# Designing a minibinder against an Actinomycetes DUF559 domain-containing protein

Target sequence: MLDGATSLVVSGLKHWEASPIDVSVPRNATVRSLPGVRHHVLRDLGPVIPVGLRRTKTDVALLRAAQWERTDRAAATLVAMTVQQRLVSTSALMDRWGGTRRCARRQLLGAVIRDVCDGSHSINELDVVAACRAHGIPAPSRQSTRTVGAGRVYLDLFWDDYGVHGEIQGAHHQWGLHGVDDAVRGNALAIDQRDLVSLQIPVLGWRLDPAVFLDQIASALRRGGWAG

Starting binder sequence: MEIFINFENFSEKQLIQLALAQFFDERDKYKKQLKDKPPVESRLRFKDSKGKKILVRLIIEKDKKSGDVIVTGVSLEKLN

Co-folded model of the target and the binder:
């Protein structure tokens, strides 16, 4: 039975290459090796989409695909894209996740699913302080959470002594990681140009690689007179 | 059977792989059908949003040596 990313692409996921072809089989099935096909032996194949090519239901297929991806970035991208393209509803994914006890990448997938499905930024203020300390930069002088129209959640970080503001932006189900590169480029321009530097930090970018944004915070602090 | 699929996401080799994966999923059905009967043909017609069509044909028969149902022929044809 077609599964994982193959089920998602057959179901209409765009801008994702389903290679290899993922096929799941029950225990004790006779598996014949096929070039370009990856087999998975599962106790329970789960719910099926019987129309067209027979395949696993998209919510189950997404959680499997996200575990089978080689990198955390690919797993997070796949979750964001699948919800953005409306192949899985936010409520269906949250419900399926709530019923999931054991899986690879559990901590990452839990955080990403909440970020994408419920609009929560989910970055803890103490985790920001710990990340700054581990990176050798000052902690923010102030932090505050705000919610604006459409339920967008932001964490505002201030380094008042250096004129630096960072804005960690909660994820919404209408975009994947496409805005991360734009935010990095926009931040670089802002660091060059103004008395007050305001950095944009997409939550999925921070979860995958906080060092990119911590380096930009350090650059902004130095521009503002930080000696380190 | 006619299947909508975005061809930009799949190569011609992958369309054959999808057809073969579908056959293996239905193998028990063909085993019942083919008991002592001549080979049968499975046809999958893929159609994209631009109206392009691809036909994948599988020739399915019972292997006399193993008694298993096997694929003995595969073809892919572009229809327009």
């Amino acid at each position: 039975m077609l599964d994982g990313a193959t089920s998602l692409v057959v179901s209409g996921l765009k801008h994702w290459e389903a290679s290899p072809i993922d096929v799941s089989v029950p225990r004790n099935a006779t598996v014949r090796s096929l070039p370009g096909v990856r087999h998975h032996v599962l106790r329970d194949l789960g719910p099926v989409i019987p129309v067209g090519l027979r395949r696993t239901k998209t919510d189950v297929a997404l959680l499997r695909a996200a575990q089978w991806e080689r990198t955390d970035r690919a797993a997070a991208t796949l979750v964001a894209m699948t919800v953005q393209q409306r192949l899985v509803s936010t409520s269906a994914l949250m419900d399926r996740w709530g019923g999931t006890r054991r899986c690879a990448r559990r901590q990452l997938l839990g955080a990403v699913i909440r970020d994408v499905c419920d609009g929560s930024h989910s970055i803890n203020e103490l985790d920001v302080v710990a990340a700054c300390r581990a990176h050798g930069i000052p902690a923010p002088s102030r932090q505050s959470t705000r919610t604006v129209g459409a339920g967008r959640v932001y964490l505002d970080l201030f380094w008042d002594d250096y004129g630096v503001h960072g804005e960690i932006q909660g994820a919404h189900h209408q975009w994947g990681l496409h805005g991360v590169d734009d935010a990095v480029r926009g931040n670089a321009l802002a660091i060059d140009q103004r008395d007050l530097v305001s950095l944009q930090i997409p939550v999925l970018g921070w979860r995958l690689d906080p060092a990119v944004f911590l380096d930009q915070i350090a650059s902004a602090l130095r521009r503002g007179g930080w000696a380190g | 059977m006619e299947i909508f699929i975005n061809f930009e996401n799949f190569s011609e080799k992958q369309l054959i792989q999808l057809a073969l994966a579908q056959f293996f999923d239905e193998r028990d059905k063909y085993k019942k059908q083919l008991k002592d009967k001549p080979p049968v043909e499975s046809r999958l017609r893929f159609k994209d949003s631009k109206g392009k069509k691809i036909l994948v044909r599988l020739i399915i028969e019972k292997d006399k040596k193993s008694g298993d149902v096997i694929v003995t022929g595969v073809s892919l044809e572009k229809l327009n």

The site on the target combines nonpolar side chains (Leu2, Val9, Val10, Ile21, Val23, Leu34, Leu53) with exposed loop backbone and basic residues (Lys14, Arg32, Arg54). The 80-residue binder meets it with its first strand, its first helix and the loop between them. All structures and binding outcomes here are computed rather than measured.

Each mutant is made from the parent, the best design so far. Residues below belong to the binder unless marked as the target's.

## Mutant 1

Q: In the model, do Ile3→Lys and Phe10→Leu tighten or loosen the complex?

A: They loosen it, so the parent stays. In the first strand, Ile3 rests against target Gly52 and Leu53, whereas lysine finds no lasting partner. In the loop, Phe10 spans target Val9, Val10, Ala18 and Ile21, of which leucine keeps only Val9. Both replacements give up nonpolar packing, the likely cost.

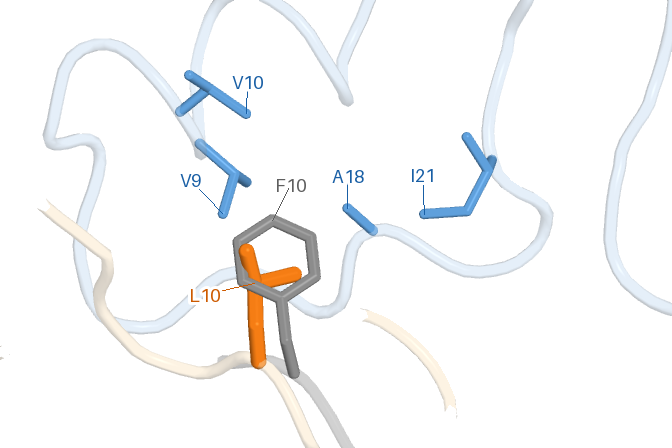
Phe10→Leu, with the old side chain gray, the new one orange, and target Val9, Val10, Ala18 and Ile21 blue. Throughout, dashed lines are the polar contacts of just the one model drawn; the text follows the consensus of the predictions, so the two can differ.

## Mutant 2

Q: Is predicted binding better after Phe10→Leu, Leu20→Ile, Ala21→Val and Gln22→Leu?

A: No, it is far worse. The binder cannot be placed reliably, so its new contacts are unknown. Shrinking Phe10 may contribute, as may removing the Gln22 amide that hydrogen-bonds to the backbone of target Arg54.

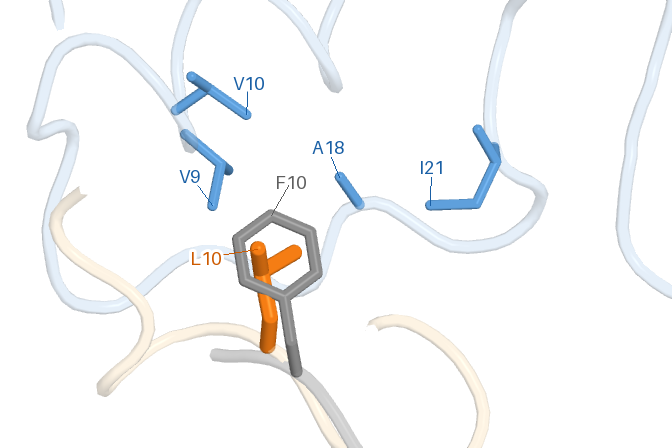
Phe10→Leu beside target Val9, Val10, Ala18 and Ile21.

## Mutant 3

Q: Is the Phe24→Met mutant predicted to be the better binder?

A: Yes, predicted better, and it becomes the parent. On the helix, Phe24 lies against target Arg32 and Leu34, of which methionine keeps only Arg32. A flexible chain may fit beside that arginine more easily than a rigid ring, but the contacts alone do not explain the gain.

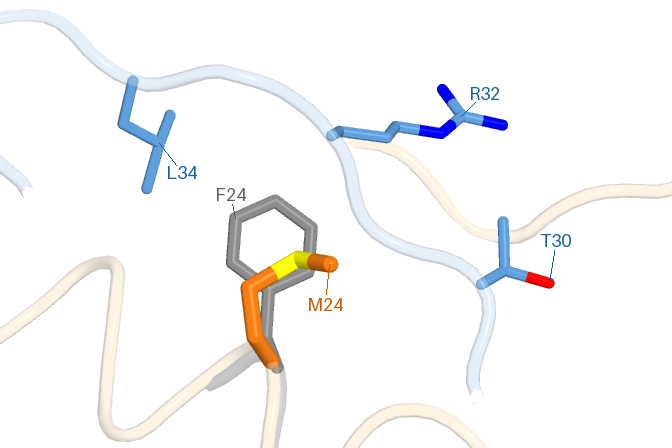
Phe24→Met beside target Thr30, Arg32 and Leu34.

## Mutant 4

Q: How does a mutant with Leu18→Lys, Met24→Ala and Asp25→Phe fare against the parent?

A: It fares far worse in the prediction, with no dependable binding mode. Leu18 sits among target Leu2, Ile21 and Leu53, where burying a charge is probably costly. The Met24 side chain that meets target Arg32 also goes, as does the Asp25 carboxylate that bonds to target Met1's backbone, so blame may be shared.

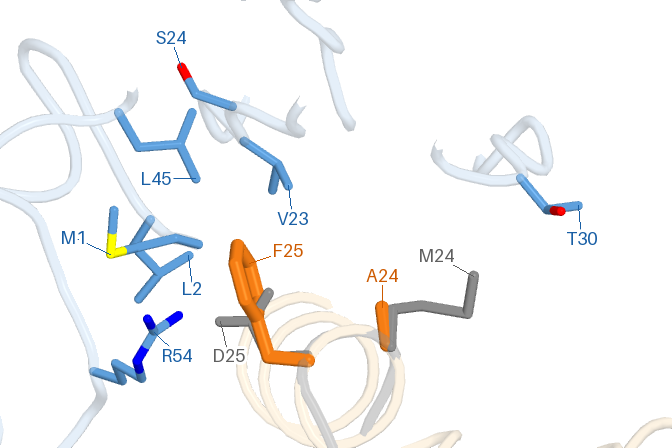
Asp25→Phe and Met24→Ala, overlaid on the parent's pose, near target Met1, Leu2, Val23 and Arg54.

## Mutant 5

Q: Do Ile3→Tyr, Gln14→Asn, Leu18→Met and Arg27→Ser tighten or loosen the modelled complex?

A: They loosen it. Tyr3 still reaches target Leu53, and Met18 keeps leucine's partners. The shorter Asn14, however, loses the hydrogen bond to the backbone of target Ala18. Ser27 removes a positive charge near target Arg32, but Asp68's salt bridge to that arginine also disappears. These polar losses plausibly explain the decline.

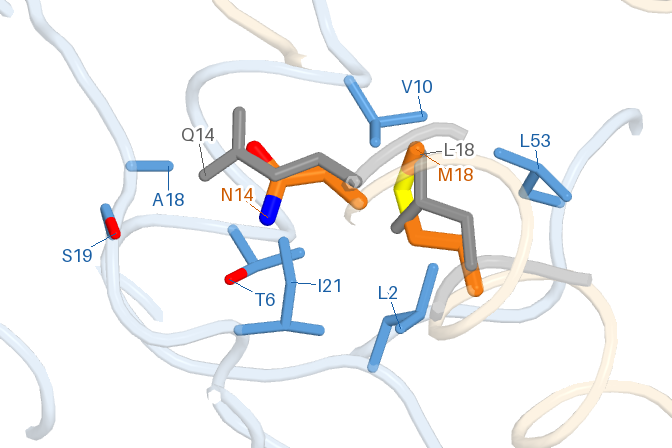
Leu18→Met and Gln14→Asn near target Leu2, Ala18, Ile21 and Leu53.

## Mutant 6

Q: Is computed binding better after Phe46→Arg, or not?

A: It is much worse. Phe46, in the second strand, only grazes target Leu53, and arginine makes no stable target contact. Leu18 also loses its hold on target Leu53, which suggests that the ring supports the interface from behind.

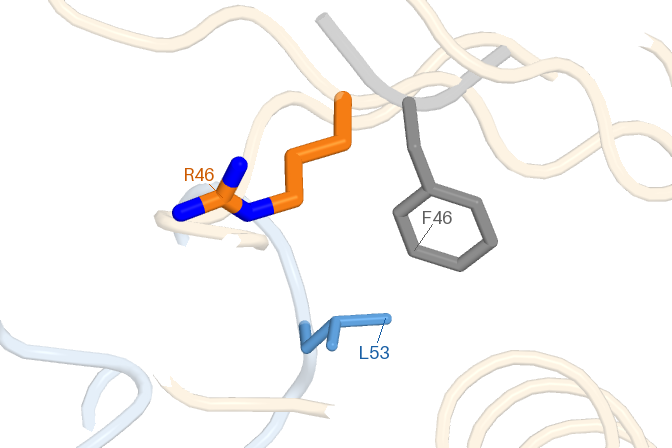
Phe46→Arg near target Leu53.

## Mutant 7

Q: Are Asn9→Gly, Gln22→His and Lys37→Asn predicted to make a better binder?

A: Yes, predicted better, and all three are carried forward. Asn9 touches target Val9 and bonds to the backbone of target Leu13. Gly9 instead forms a backbone-to-backbone hydrogen bond with target Ala18, and neighbouring Phe10 gains target Thr6. Glycine's flexibility may let the loop settle closer, although its effect is not isolated. His22 stays against target Leu53, and position 37 has no persistent target contact either way.

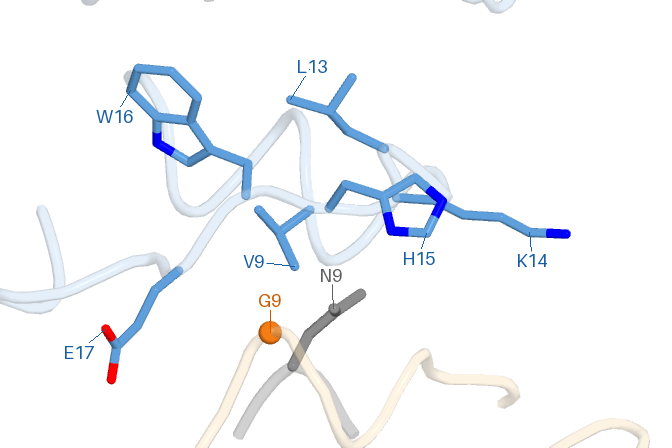
Asn9→Gly beside target Val9 and the target loop from Leu13 to Glu17.

## Mutant 8

Q: How does the binder fare with Met1→Arg and Phe10→Trp?

A: It is predicted to fare worse. Arg1 loses methionine's contact with target Gly52, and Trp10 retains only target Val9. The hydrogen bonds from Gly9 and Gln14 to target Ala18 vanish, as though the larger ring displaces the loop. Gains elsewhere, including a salt bridge from Asp25 to target Arg54, do not compensate.

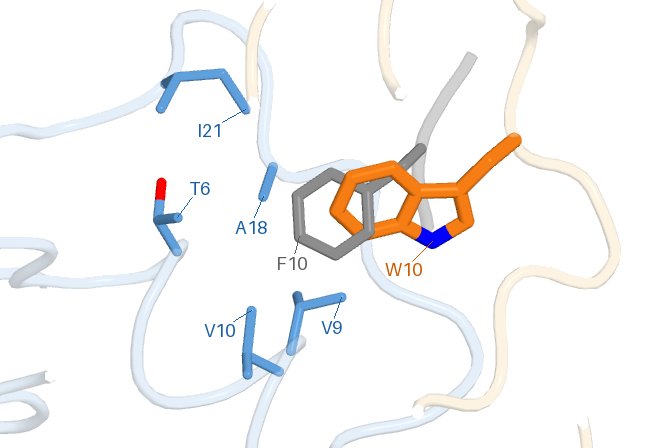
Phe10→Trp beside target Thr6, Val9, Val10, Ala18 and Ile21.

## Mutant 9

Q: In the model, do Asn6→Phe and Ala21→Phe tighten or loosen the complex?

A: They loosen it greatly. Both original residues only skim the target, whereas Phe6 meets target Gly12 and Lys14, and Phe21 meets target Leu2, Val23 and Val37. Yet Phe10 loses target Ile21, and the first strand's contacts shift around target Gly52 and Leu53. The added bulk seems to disturb the existing fit.

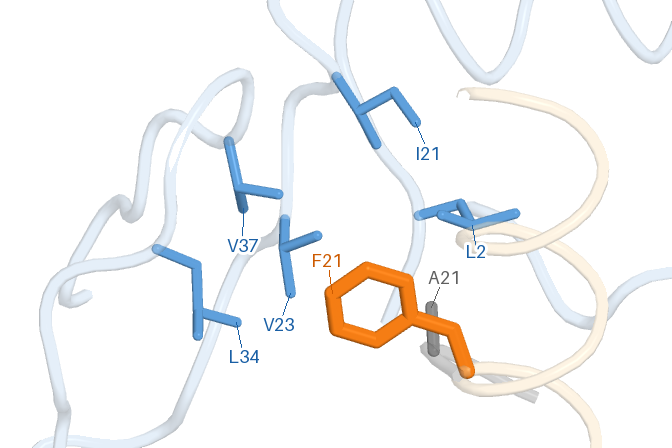
Ala21→Phe among target Leu2, Ile21, Val23, Leu34 and Val37.

## Mutant 10

Q: Is predicted binding better after Ala21→Val and Met24→Ile?

A: Better, yes, and this is the new parent. Ala21 merely brushes target Leu2, while valine nestles against target Leu2 and Val23, probably filling a small nonpolar gap. Position 24 trades a faint contact with target Arg32 for one with target Leu34. Val21 also appears in mutant 2, where the other replacements may mask any benefit.

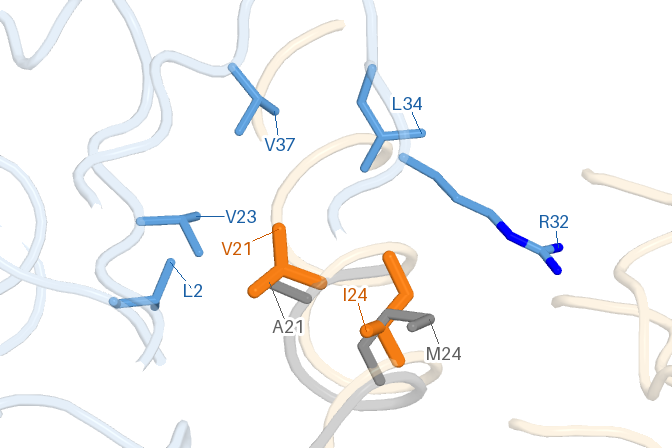
Ala21→Val and Met24→Ile near target Leu2, Val23, Arg32 and Leu34.

## Mutant 11

Q: Is the mutant with Ile5→Met and Asp68→Asn predicted to be the better binder?

A: No, predicted worse. Either residue at loop position 5 only grazes target Val10. In the fourth strand, neutral Asn68 cannot keep aspartate's salt bridge with target Arg32, the likelier cause. Glu8 also loses its hydrogen bond to target His15.

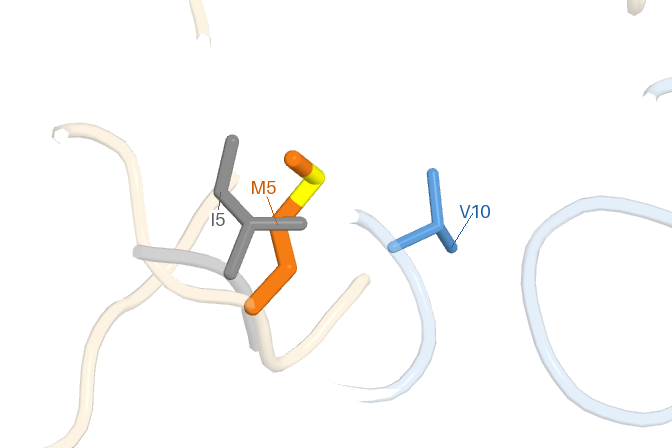
Ile5→Met near target Val10.

## Mutant 12

Q: Compared with the parent, how do Ile5→Met and Gln17→Phe fare?

A: They fare far worse in the model. Met5 now rests on target Val10, and Phe17 lies against target Ile21, Pro35 and Val37. The ring, however, cannot replace Gln17's hydrogen bond to the backbone of target Pro35. Glu8, Gly9 and Asp25 lose hydrogen bonds to the target too, so nonpolar contact appears a poor substitute.

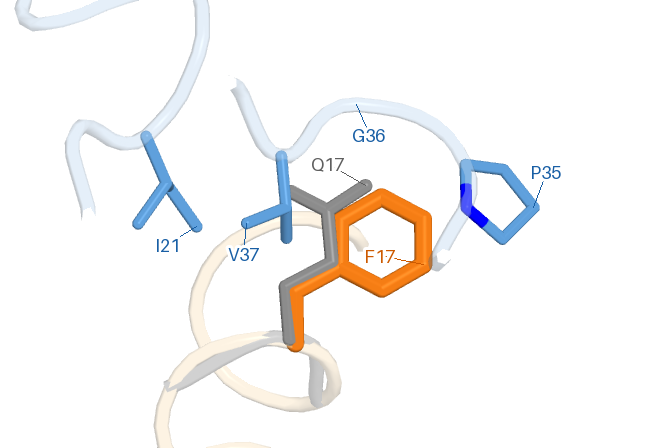
Gln17→Phe beside target Ile21, Pro35, Gly36 and Val37.

## Mutant 13

Q: Do Val21→Glu and His22→Leu tighten or loosen the computed complex?

A: They loosen it severely, leaving no trustworthy placement. Glutamate would bring a charge to valine's nonpolar partners, target Leu2 and Val23. Leucine replaces the histidine lying against target Leu53 and also appears in mutant 2, so either replacement could be responsible.

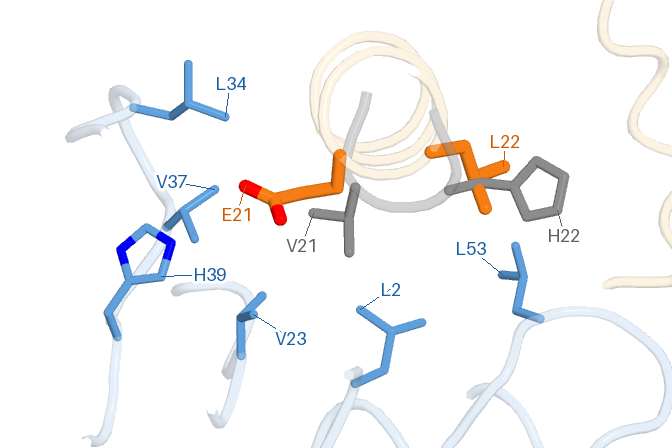
Val21→Glu and His22→Leu near target Leu2, Val23 and Leu53.

## Mutant 14

Q: Is modelled binding better after Glu8→Leu and Phe10→Gly, or not?

A: It is far worse. With no side chain, Gly10 abandons target Thr6, Val9, Val10, Ala18 and Ile21. Leu8 cannot keep glutamate's hydrogen bond to target His15, and Gly9 loses its bond to target Ala18. The loop has probably lost its anchor.

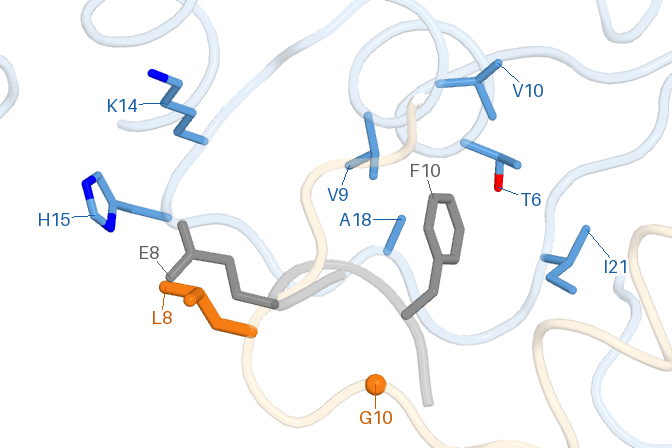
Phe10→Gly and Glu8→Leu near target Val9, Val10, His15 and Ala18.

## Mutant 15

Q: Are Ile3→Val and His22→Gln predicted to give a better binder?

A: No, predicted much worse. Gln22 keeps the contact with target Leu53 and adds a bond to the backbone of target Arg54. The shorter Val3, however, no longer reaches target Leu53, though Ile5 and Leu44 now do. Met1 loses target Gly52 and Glu8 loses target His15, hinting at a shifted strand and loop.

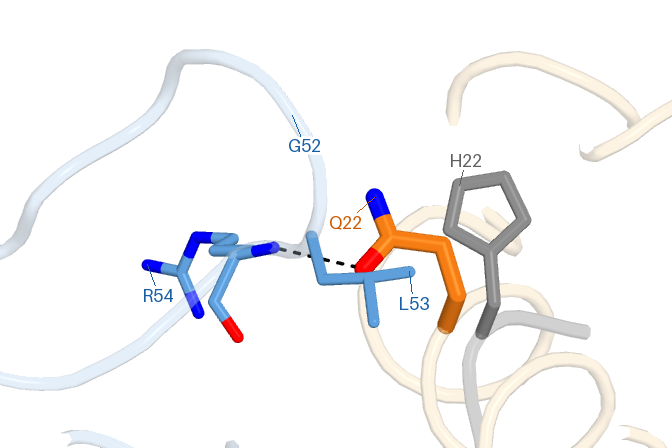
His22→Gln beside target Gly52, Leu53 and Arg54.

## Mutant 16

Q: How does a mutant with Phe4→Thr, Phe23→Met, Arg27→Glu and Ser49→Lys fare?

A: It is predicted to fare better, and all four replacements are kept. On the helix, Glu27 turns a like-charge encounter with target Arg32 into a salt bridge, a plausible but unisolated source of the gain. Ile24 now leans on that arginine, Val69's backbone bonds to it, and Met23 brushes it. Leu20 gains target Leu34. Position 4 still only skims target Val10, while Lys49 brings a potentially unfavorable charge near target Lys14.

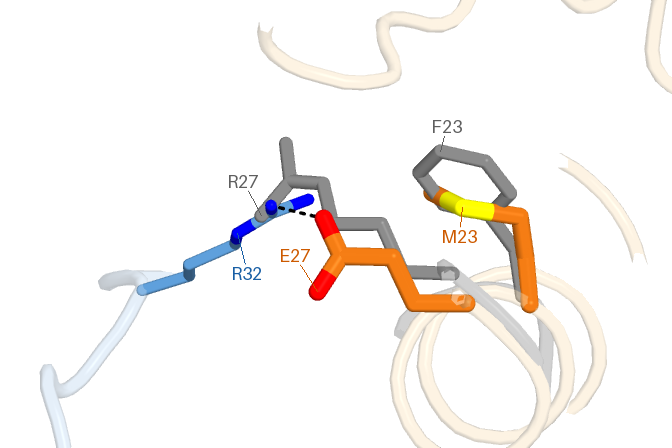
Arg27→Glu and Phe23→Met beside target Arg32.

## What the predictions favor

Mutant 16 is the best design overall, predicted to bind far better than the start.

Final sequence: MEITINFEGFSEKQLIQLALVHMIDEEDKYKKQLKDNPPVESRLRFKDKKGKKILVRLIIEKDKKSGDVIVTGVSLEKLN

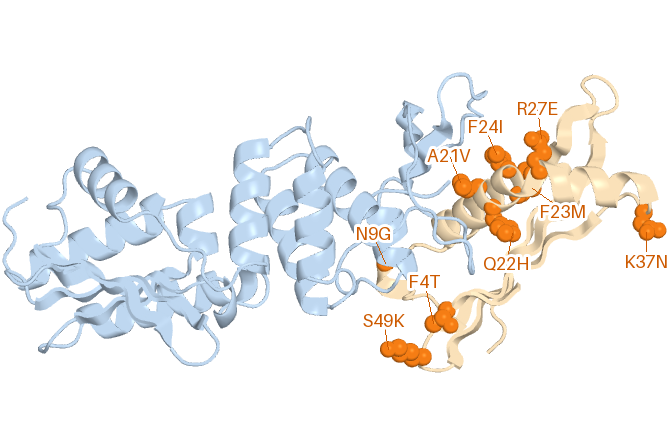
The final complex, with the target pale blue, the binder pale orange and side chains that differ from the start as orange spheres.

The predictions favor nonpolar side chains of closely matched size: Phe10 against target Val9 and Val10, Ile3 and Leu18 against target Leu53 with Phe46 nearby, and Val21 against target Leu2 and Val23. His22 and a nonaromatic, nonpolar residue at position 24 accompany them.

Around this packing, they favor hydrogen bonds to the target's backbone, from Gly9 and Gln14 to target Ala18, Gln17 to target Pro35, and Asp25 to target Met1. Acidic residues at positions 27 and 68 complement target Arg32.

Most of these preferences are inferred from combined replacements. With that caution, the predictions argue against charges at positions 3, 18, 21 and 46, against shrinking or enlarging Phe10, and against bulky rings at positions 17 and 21.